# Reading a Cas2 Surface Through Its Minibinder

## The surface being covered

The binder in this tutorial lies across a patch where a β-sheet meets a helix. The sheet offers greasy side chains with polar and charged ones at its borders; the helix adds aromatic, aliphatic and positively charged groups. The target is Cas2, a bacterial CRISPR-associated endoribonuclease, a family best known for helping CRISPR systems store fragments of foreign DNA.

The structures and binding outcomes described here all come from a structure prediction model; none were measured.

Target sequence: MIFGGMRSMWILVMFDLPVDTPEAKAAYREFHDFLLDEGYLMLQYSVYARPCASEEVLDVHESRAEKRLPDDGQVRILKFTDSQYARMKTFYGKIRGPTEKAPDQLTFL

Starting binder sequence: EFLFFSRFPGKIGFLAGFVLIFLILFLDPGQNPAIEEAYERLSEVRSTEEVIEIAEEAAPRLSDEARERLLRQLRQ

Modelled complex:
């Protein structure tokens, strides 16, 4: 199947940050803003994914995300393929129902 | 709004969400019933120990590399 001529890989960043103080909420917002500025798509609260052209690019983004995580947070990072991403999108569309489908922007990328 | 587990905020919900995402990404497509079973069980967990148990029960369905990666992540 032709997929646009370039294989993409994905990095998924999922984090657990405290949000119980104003300082913690601000740190959360800063990390959220950082991920969006880096080109991540927000899949849901605290779960972000970015397509990357190569494993080298994935490693760069992994390092940047780890360096920017607030000190009292945890991050879990997954690296996977376009095929795996497509399966994840299909599975969540099935569970979430029609009104909670993934944004059309995921289909444009 | 979410993969799930907004009903269980905190580290239980975080770990349960991670396990489900991992299984969706790394189980073979023929294992969708196992993913659906895990989803139902993960929505009922009340402890991180239960999440780990569910992950360990699903782990033999993963490749050796994915299984080692999942179990290593669970020990963080």

On the target, the strand residues include Leu12, Met14, Asp16, Gln44, Arg76 and Leu78, and the helix residues include Arg87, Met88, Phe91 and Tyr92. The binder is a 76-residue minibinder. Its first loop runs along one edge of the patch, helix 1 crosses the middle, and helices 2 and 4 hold the sides.

## The first loop and the start of helix 1

Problem: Phe4 sits in the binder's first loop and packs against target Tyr92. The edit F4A removes the whole ring. How much does the interface depend on it?

Solution: Very little, it seems. The mutant is predicted to bind about as well as the working design, which stays unchanged. Ala4 only grazes target Gln44, and neighboring binder Leu3 also loses its packing on Tyr92. The ring probably sits at the margin, where lost greasy contact costs little.

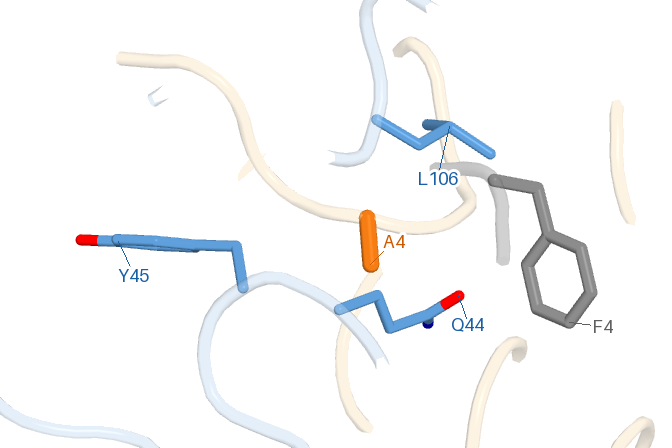
Close-up of F4A, with the old side chain in gray, the new one in orange and target residues Gln44, Tyr45 and Leu106 in blue. Dashes in these pictures mark polar contacts in a single prediction; the discussion ignores those that don't recur across predictions.

Problem: Phe18, in helix 1, packs on target Met14, Arg76 and Leu78. The edit F18Y keeps the ring and adds a hydroxyl. Does this spot accept a polar group?

Solution: The edit is predicted to be harmful, and Phe18 stays. Tyr18 still packs on the same three target residues. Elsewhere, binder Phe2 gains packing on target Phe108, and binder Leu25 gains it on Leu78. The contacts therefore don't explain the loss; one plausible reading is that the hydroxyl is poorly served in a largely greasy spot.

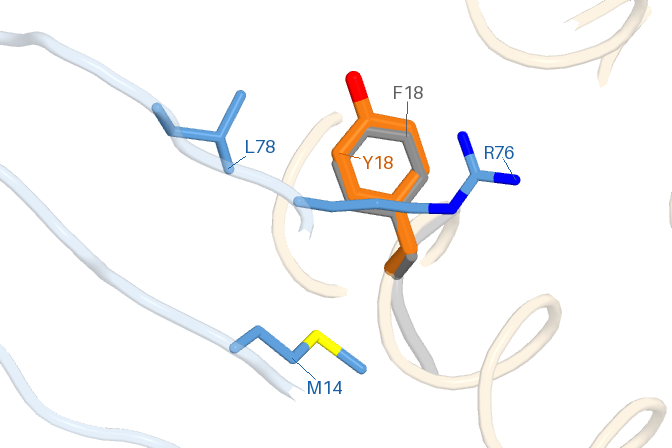
Close-up of F18Y with target residues Met14, Arg76 and Leu78.

Problem: Lys11, near the start of helix 1, comes only lightly into contact with target Asp16. K11M swaps its positive charge for a neutral, greasy chain. Is more packing worth the lost charge?

Solution: Predicted binding is weaker, so Lys11 remains. Met11 does pack on target Gln74, while binder Leu3 loses its packing on target Gln44. The likely cost is the positive charge near the negative Asp16.

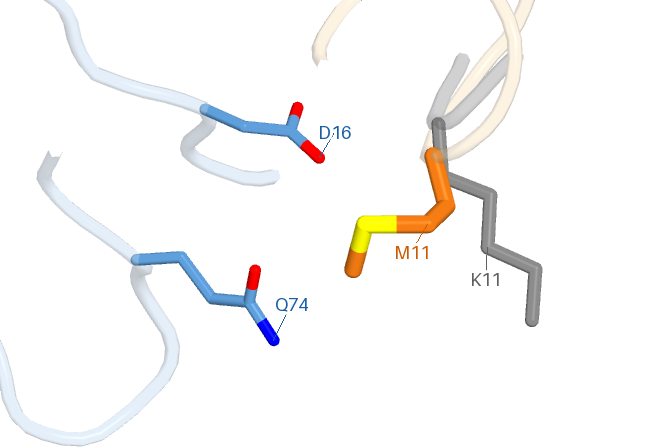
Close-up of K11M with target residues Asp16 and Gln74.

## The face of helix 4

Problem: Arg69, in helix 4, brushes target Ile77, Leu78 and Lys79. The edit R69E reverses its charge. What happens when a positive side chain here becomes negative?

Solution: The mutant comes out ahead in the prediction, and R69E is carried forward. This happens although Glu69 makes no steady contact with the target and binder Leu3 loses its packing on Gln44. The contact changes don't show a gain, but taking a positive charge away from the neighborhood of target Lys79 may relieve repulsion.

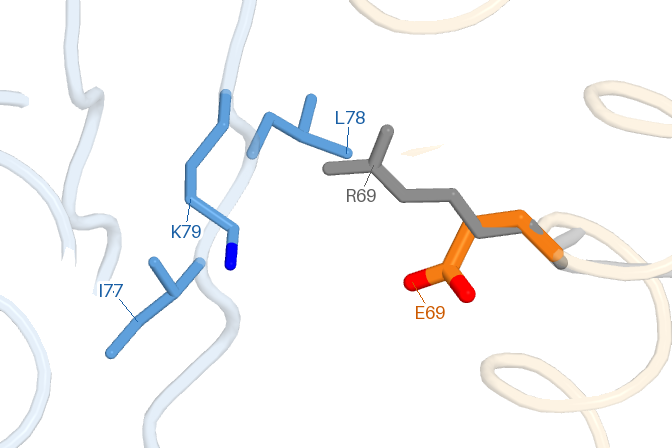
Close-up of R69E with target residues Ile77, Leu78 and Lys79.

Problem: Gln73 lies one turn further along helix 4. Its backbone hydrogen-bonds to target Arg76, and its side chain hydrogen-bonds to the backbone of target Ile77. Q73M keeps a similar length but removes the amide. Can greasy packing stand in for it?

Solution: The edit is expected to reduce affinity sharply, and Gln73 is kept. Met73 retains the backbone hydrogen bond to Arg76 and packs on target Leu78, but the side-chain bond to Ile77 is gone. Gains elsewhere, with Leu3 packing on target Gln44 and binder Gln76 hydrogen-bonding to Arg76, don't make up for it. The lost polar side chain is the probable cause.

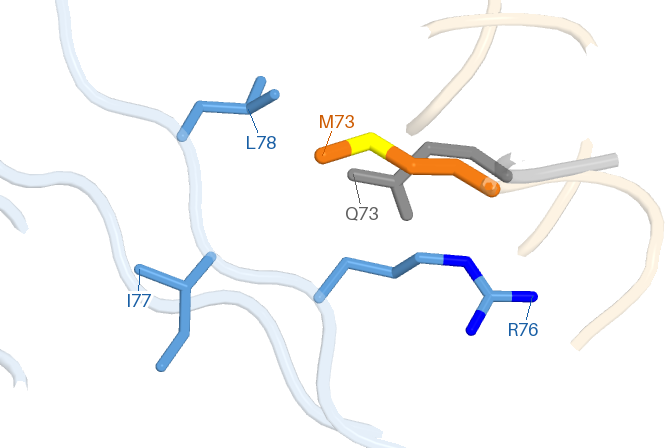
Close-up of Q73M with target residues Arg76, Ile77 and Leu78.

## The far end of helix 1

Problem: Ile24, late in helix 1, packs on target Met88 and Phe91, and its backbone hydrogen-bonds to target Arg87. I24M exchanges a branched side chain for a longer, more flexible one. Does the shape matter?

Solution: The edit is predicted to be harmless, neither better nor worse, so Ile24 stays in the working design. Met24 still packs on Met88 and Phe91, though the backbone hydrogen bond to Arg87 no longer appears. Both side chains are greasy, which is probably what this position needs most.

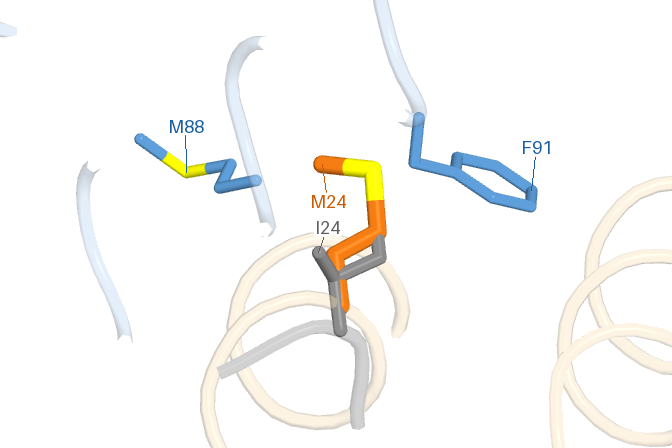
Close-up of I24M with target residues Met88 and Phe91.

Problem: Leu27 sits in the loop just after helix 1 and meets the target through a backbone hydrogen bond to Arg87. L27Y installs a large aromatic side chain. Would the target notice?

Solution: Hardly. Predicted affinity is about level, and Leu27 is retained. Tyr27 keeps the same backbone bond, and binder Phe14 gains packing on target Gln74. Since the position works through its backbone, the identity of the side chain plausibly matters less.

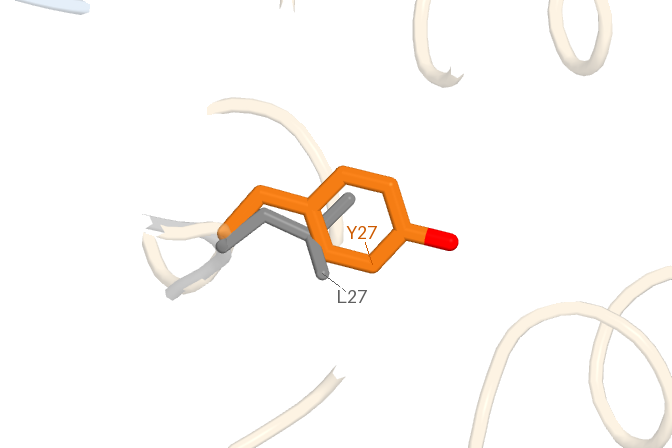
Close-up of L27Y, where no target residue is close enough to be drawn.

## The first loop, helix 1 and helix 4 together

Problem: Four edits arrive at once: E1W, L3I, F18Q and I24Y. In the working design, Glu1 lightly meets target Ala102, and Leu3 lightly meets Gln44 and Tyr92. Phe18 packs on Met14, Arg76 and Leu78; Ile24 packs on Met88 and Phe91, with its backbone bonded to Arg87. Does the combination hold?

Solution: It falls far behind in the prediction, and none of the four is kept. The model gives no reliable placement for this mutant, so there are no new contacts to interpret. Putting a polar amide in place of Phe18's greasy ring is a reasonable suspect, but the edits can't be separated.

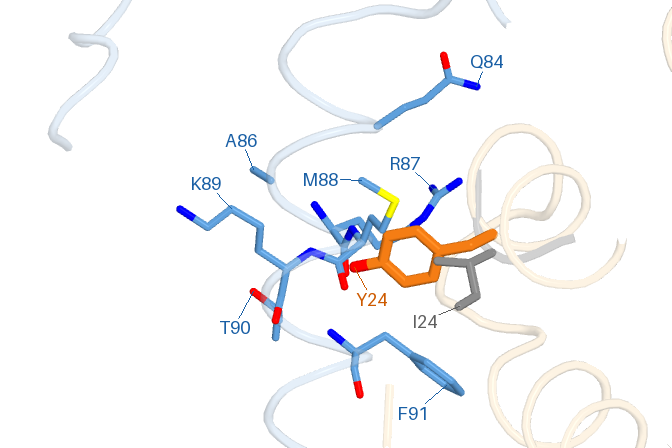
Close-up of I24Y, laid onto the earlier design's pose, with target residues Gln84, Ala86, Arg87, Met88, Lys89, Thr90 and Phe91.

Problem: Another mutant combines F18L, I24P, D28N and Q73Y. Phe18, Ile24 and Gln73 have the target contacts already described, while Asp28, in the loop after helix 1, has no steady one. Which risks stand out?

Solution: Predicted binding is much weaker, and the working design is unchanged. Again the binder can't be placed with confidence, so its contacts go unread. Proline generally disrupts a helix, which makes I24P a likely contributor, though blame can't be assigned to one edit.

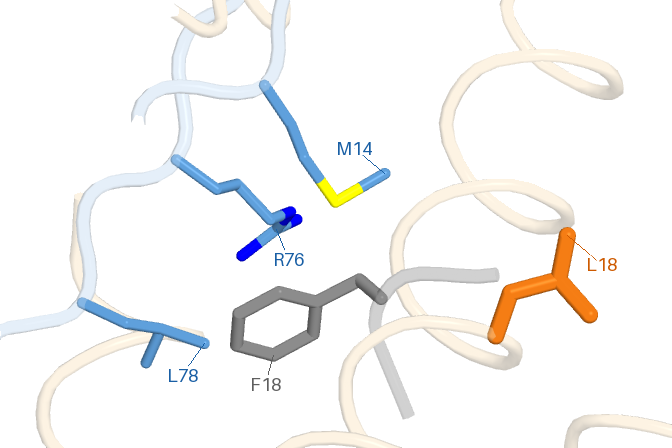
Close-up of F18L, laid onto the earlier design's pose, with target residues Met14, Arg76 and Leu78.

## Helix 1 beside helix 2

Problem: The next set is E1R, F14Y, I21F and E36S. Glu1 lightly meets Ala102. Phe14 packs on target Met14, Phe15, Asp16 and Arg76. Ile21 makes light contact with Leu12, Met14, Val47, Leu78 and Met88. Glu36, in helix 2, packs on Phe91 and forms a salt bridge with target Lys94. Do new contacts repay what is given up?

Solution: The mutant is predicted to bind more weakly, and all four edits are dropped. Yet it gains several contacts: Arg1 makes a backbone hydrogen bond to target Arg96, and Tyr14 adds packing on Gln74 and hydrogen bonds to Arg76. Phe21 packs on Gln44, Val47 and Met88, while Ser36 only skims Phe91 and loses the salt bridge. The bulkier ring at 21 may fit poorly, but the set doesn't isolate it.

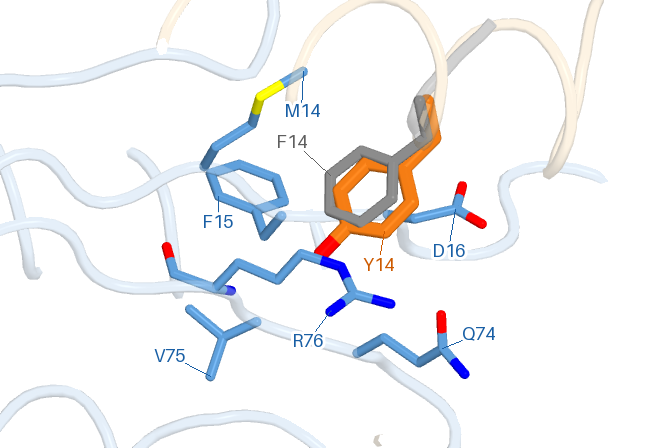
Close-up of F14Y with target residues Met14, Phe15, Asp16, Gln74, Val75 and Arg76.

Problem: Now I21A, L25M, F26M and E36D are tried together. Ile21 and Glu36 have the contacts just given. Leu25 packs on target Phe80, Gln84 and Met88, with backbone hydrogen bonds to Gln84 and Arg87, and Phe26 packs on Gln84. Can helix 1 be trimmed and loosened here?

Solution: The outcome is a large predicted loss, and the working design stands. No trustworthy arrangement emerges, so replacement contacts are unknown. I21A removes much of a greasy side chain facing a greasy patch, a probable but unproven part of the loss.

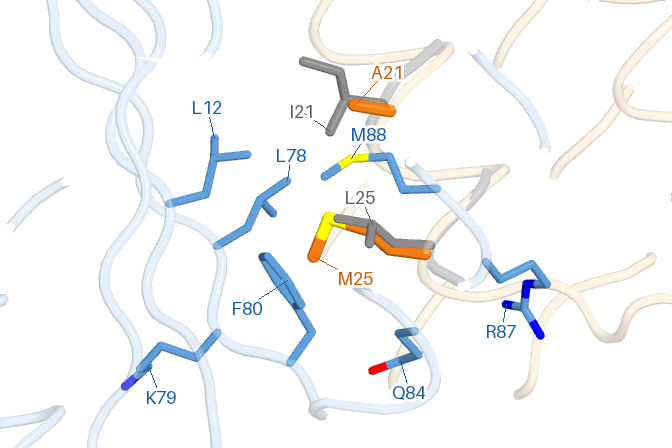
Close-up of L25M and I21A, laid onto the earlier design's pose, with target residues Leu12, Leu78, Lys79, Phe80, Gln84, Arg87 and Met88.

Problem: Gentler swaps come next: E1D, I21L, I35V and E36Q. Glu1, Ile21 and Glu36 are as before, and Ile35, in helix 2, packs on target Phe91. What do small changes of shape do, alongside the loss of a charge at 36?

Solution: This mutant is predicted to bind more tightly, and all four edits join R69E in the working design. Asp1 packs on target Gln44, Leu21 packs on Leu12, Leu78 and Met88, and Val35 keeps its hold on Phe91. Binder Phe14 also gains packing on Gln74. Gln36 has no steady contact, so the salt bridge to Lys94 is lost without sinking the design. Firmer greasy packing by Leu21 may help, but the credit belongs to the set.

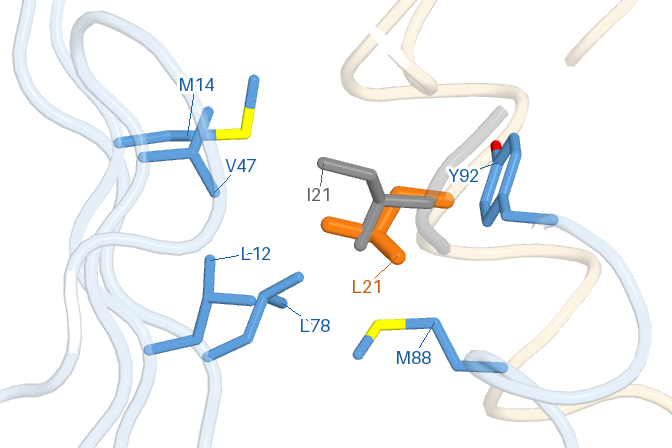
Close-up of I21L with target residues Leu12, Met14, Val47, Leu78, Met88 and Tyr92.

## Helix 4 and the start of helix 1

Problem: Q73M returns, now in the improved background. Gln73 still makes its backbone bond to Arg76 and its side-chain bond to the backbone of Ile77. Does the new setting make methionine acceptable?

Solution: No; the edit is again predicted to be strongly harmful, and Gln73 stays. This time the model finds no dependable placement, so contacts can't be compared. The repeated loss fits a need for a polar side chain here.

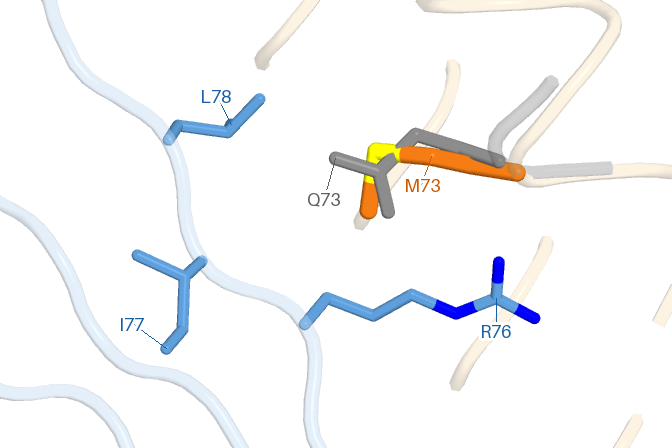
Close-up of Q73M, laid onto the earlier design's pose, with target residues Arg76, Ile77 and Leu78.

Problem: Lys11 lightly meets target Asp16 and Gln74. K11R changes the shape of the side chain but keeps its positive charge. Is charge enough?

Solution: Apparently so. Predicted affinity barely moves, and Lys11 is kept. Arg11 has the same light contacts with Asp16 and Gln74, consistent with charge mattering more than exact shape.

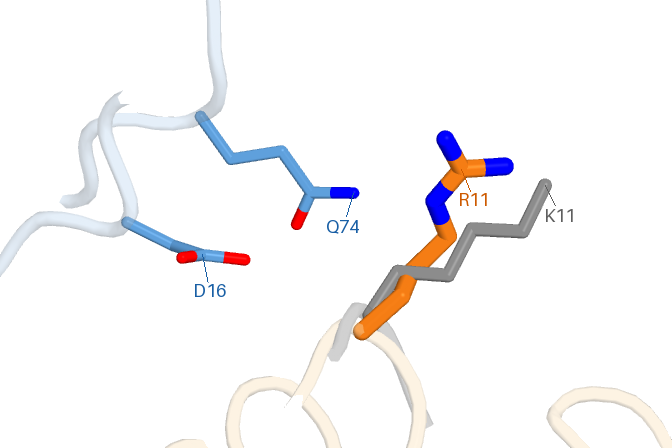
Close-up of K11R with target residues Asp16 and Gln74.

## From the first loop to helix 2

Problem: One mutant carries D1E, D28G, P29R and V35A. Asp1 packs on target Gln44, the backbone of Asp28 hydrogen-bonds to Arg87, Pro29 lightly meets Arg87, and Val35 packs on Phe91. Can these edges change together?

Solution: The prediction puts this mutant far behind, and none of its edits is adopted. Its position on the target is too uncertain to yield contacts. P29R would bring a positive charge near target Arg87, a plausible source of repulsion, but the other edits may matter as much.

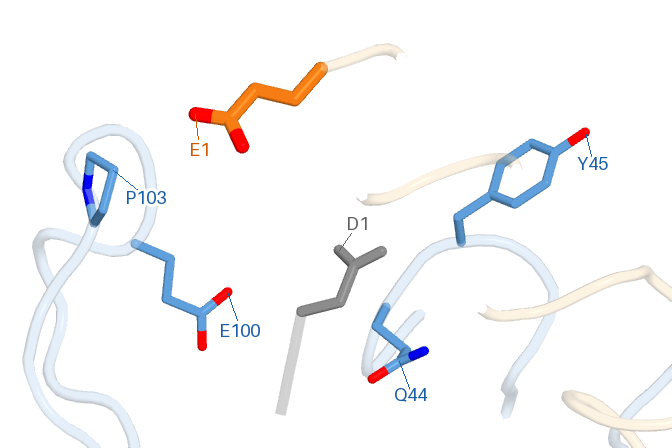
Close-up of D1E, laid onto the earlier design's pose, with target residues Gln44, Tyr45, Glu100 and Pro103.

Problem: The set F2M, F5A, L20I and L25F reshapes greasy residues. Phe2 packs on target Leu43, Gln44 and Tyr92, with a backbone hydrogen bond to Gln44. Phe5 packs on Met14. Leu20 has no steady target contact, and Leu25 packs on Phe80, Gln84 and Met88, with a backbone bond to Gln84. Is greasiness alone sufficient?

Solution: The combination is expected to reduce affinity severely, so the working design keeps its original residues. With no credible bound arrangement, the contacts can't show why. F5A removes a large greasy surface that packed on Met14, one likely cost among four inseparable edits.

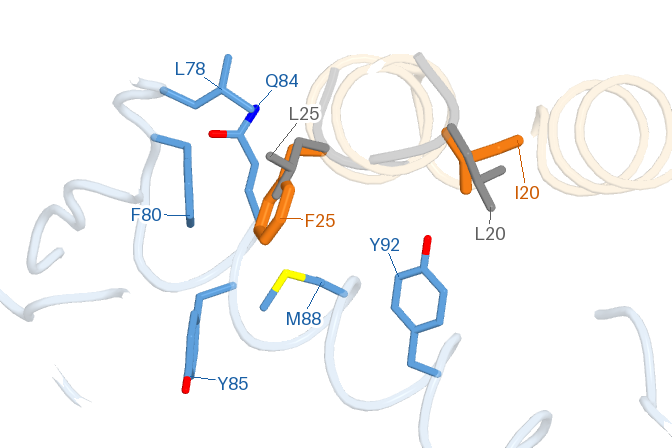
Close-up of L25F and L20I, laid onto the earlier design's pose, with target residues Leu78, Phe80, Gln84, Tyr85, Met88 and Tyr92.

## What this target wants from a binder

The overall best design carries E1D, I21L, I35V, E36Q and R69E, and is predicted to bind more tightly than the start.

Final binder sequence: DFLFFSRFPGKIGFLAGFVLLFLILFLDPGQNPAVQEAYERLSEVRSTEEVIEIAEEAAPRLSDEAREELLRQLRQ

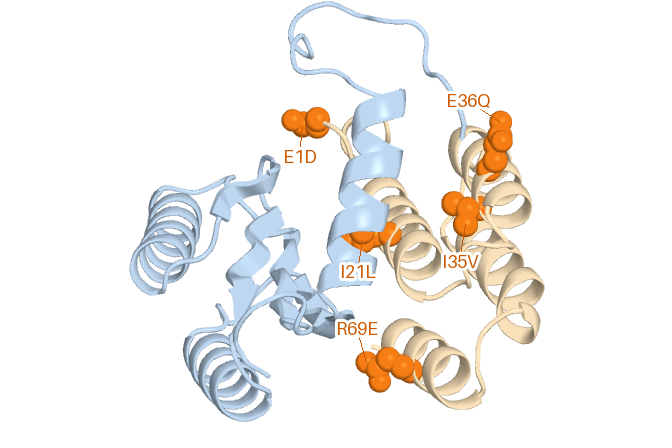
The whole final complex, with the target in pale blue, the binder in pale orange and the side chains that differ from the start as orange spheres.

The predictions favor a greasy helix 1 against the sheet and the neighboring target helix. Position 18 favors phenylalanine over tyrosine, even with the same contacts. Position 21 seems to suit a mid-sized aliphatic residue: leucine belongs to a successful set, while alanine and phenylalanine appear in losing ones. Position 24 accepts isoleucine or methionine. Phe14, Phe22 and Leu25 also pack here, though no edit tests any of them alone.

Polar needs are more local. Position 73 calls for glutamine, whose side chain reaches the backbone of target Ile77; methionine fails there twice. Position 11 favors a positive charge near target Asp16, and position 69 favors glutamate over arginine near Lys79.

The margins are more forgiving: alanine at 4 and tyrosine at 27 are each predicted to be harmless. At 36, the salt bridge to target Lys94 looks dispensable, at least alongside the other edits that came with its loss. The main things to avoid are a hydroxyl at 18, a greasy replacement at 73 and a lost charge at 11. Proline at 24 and arginine at 29 also look risky, but only from mutants with several edits, so those warnings remain tentative.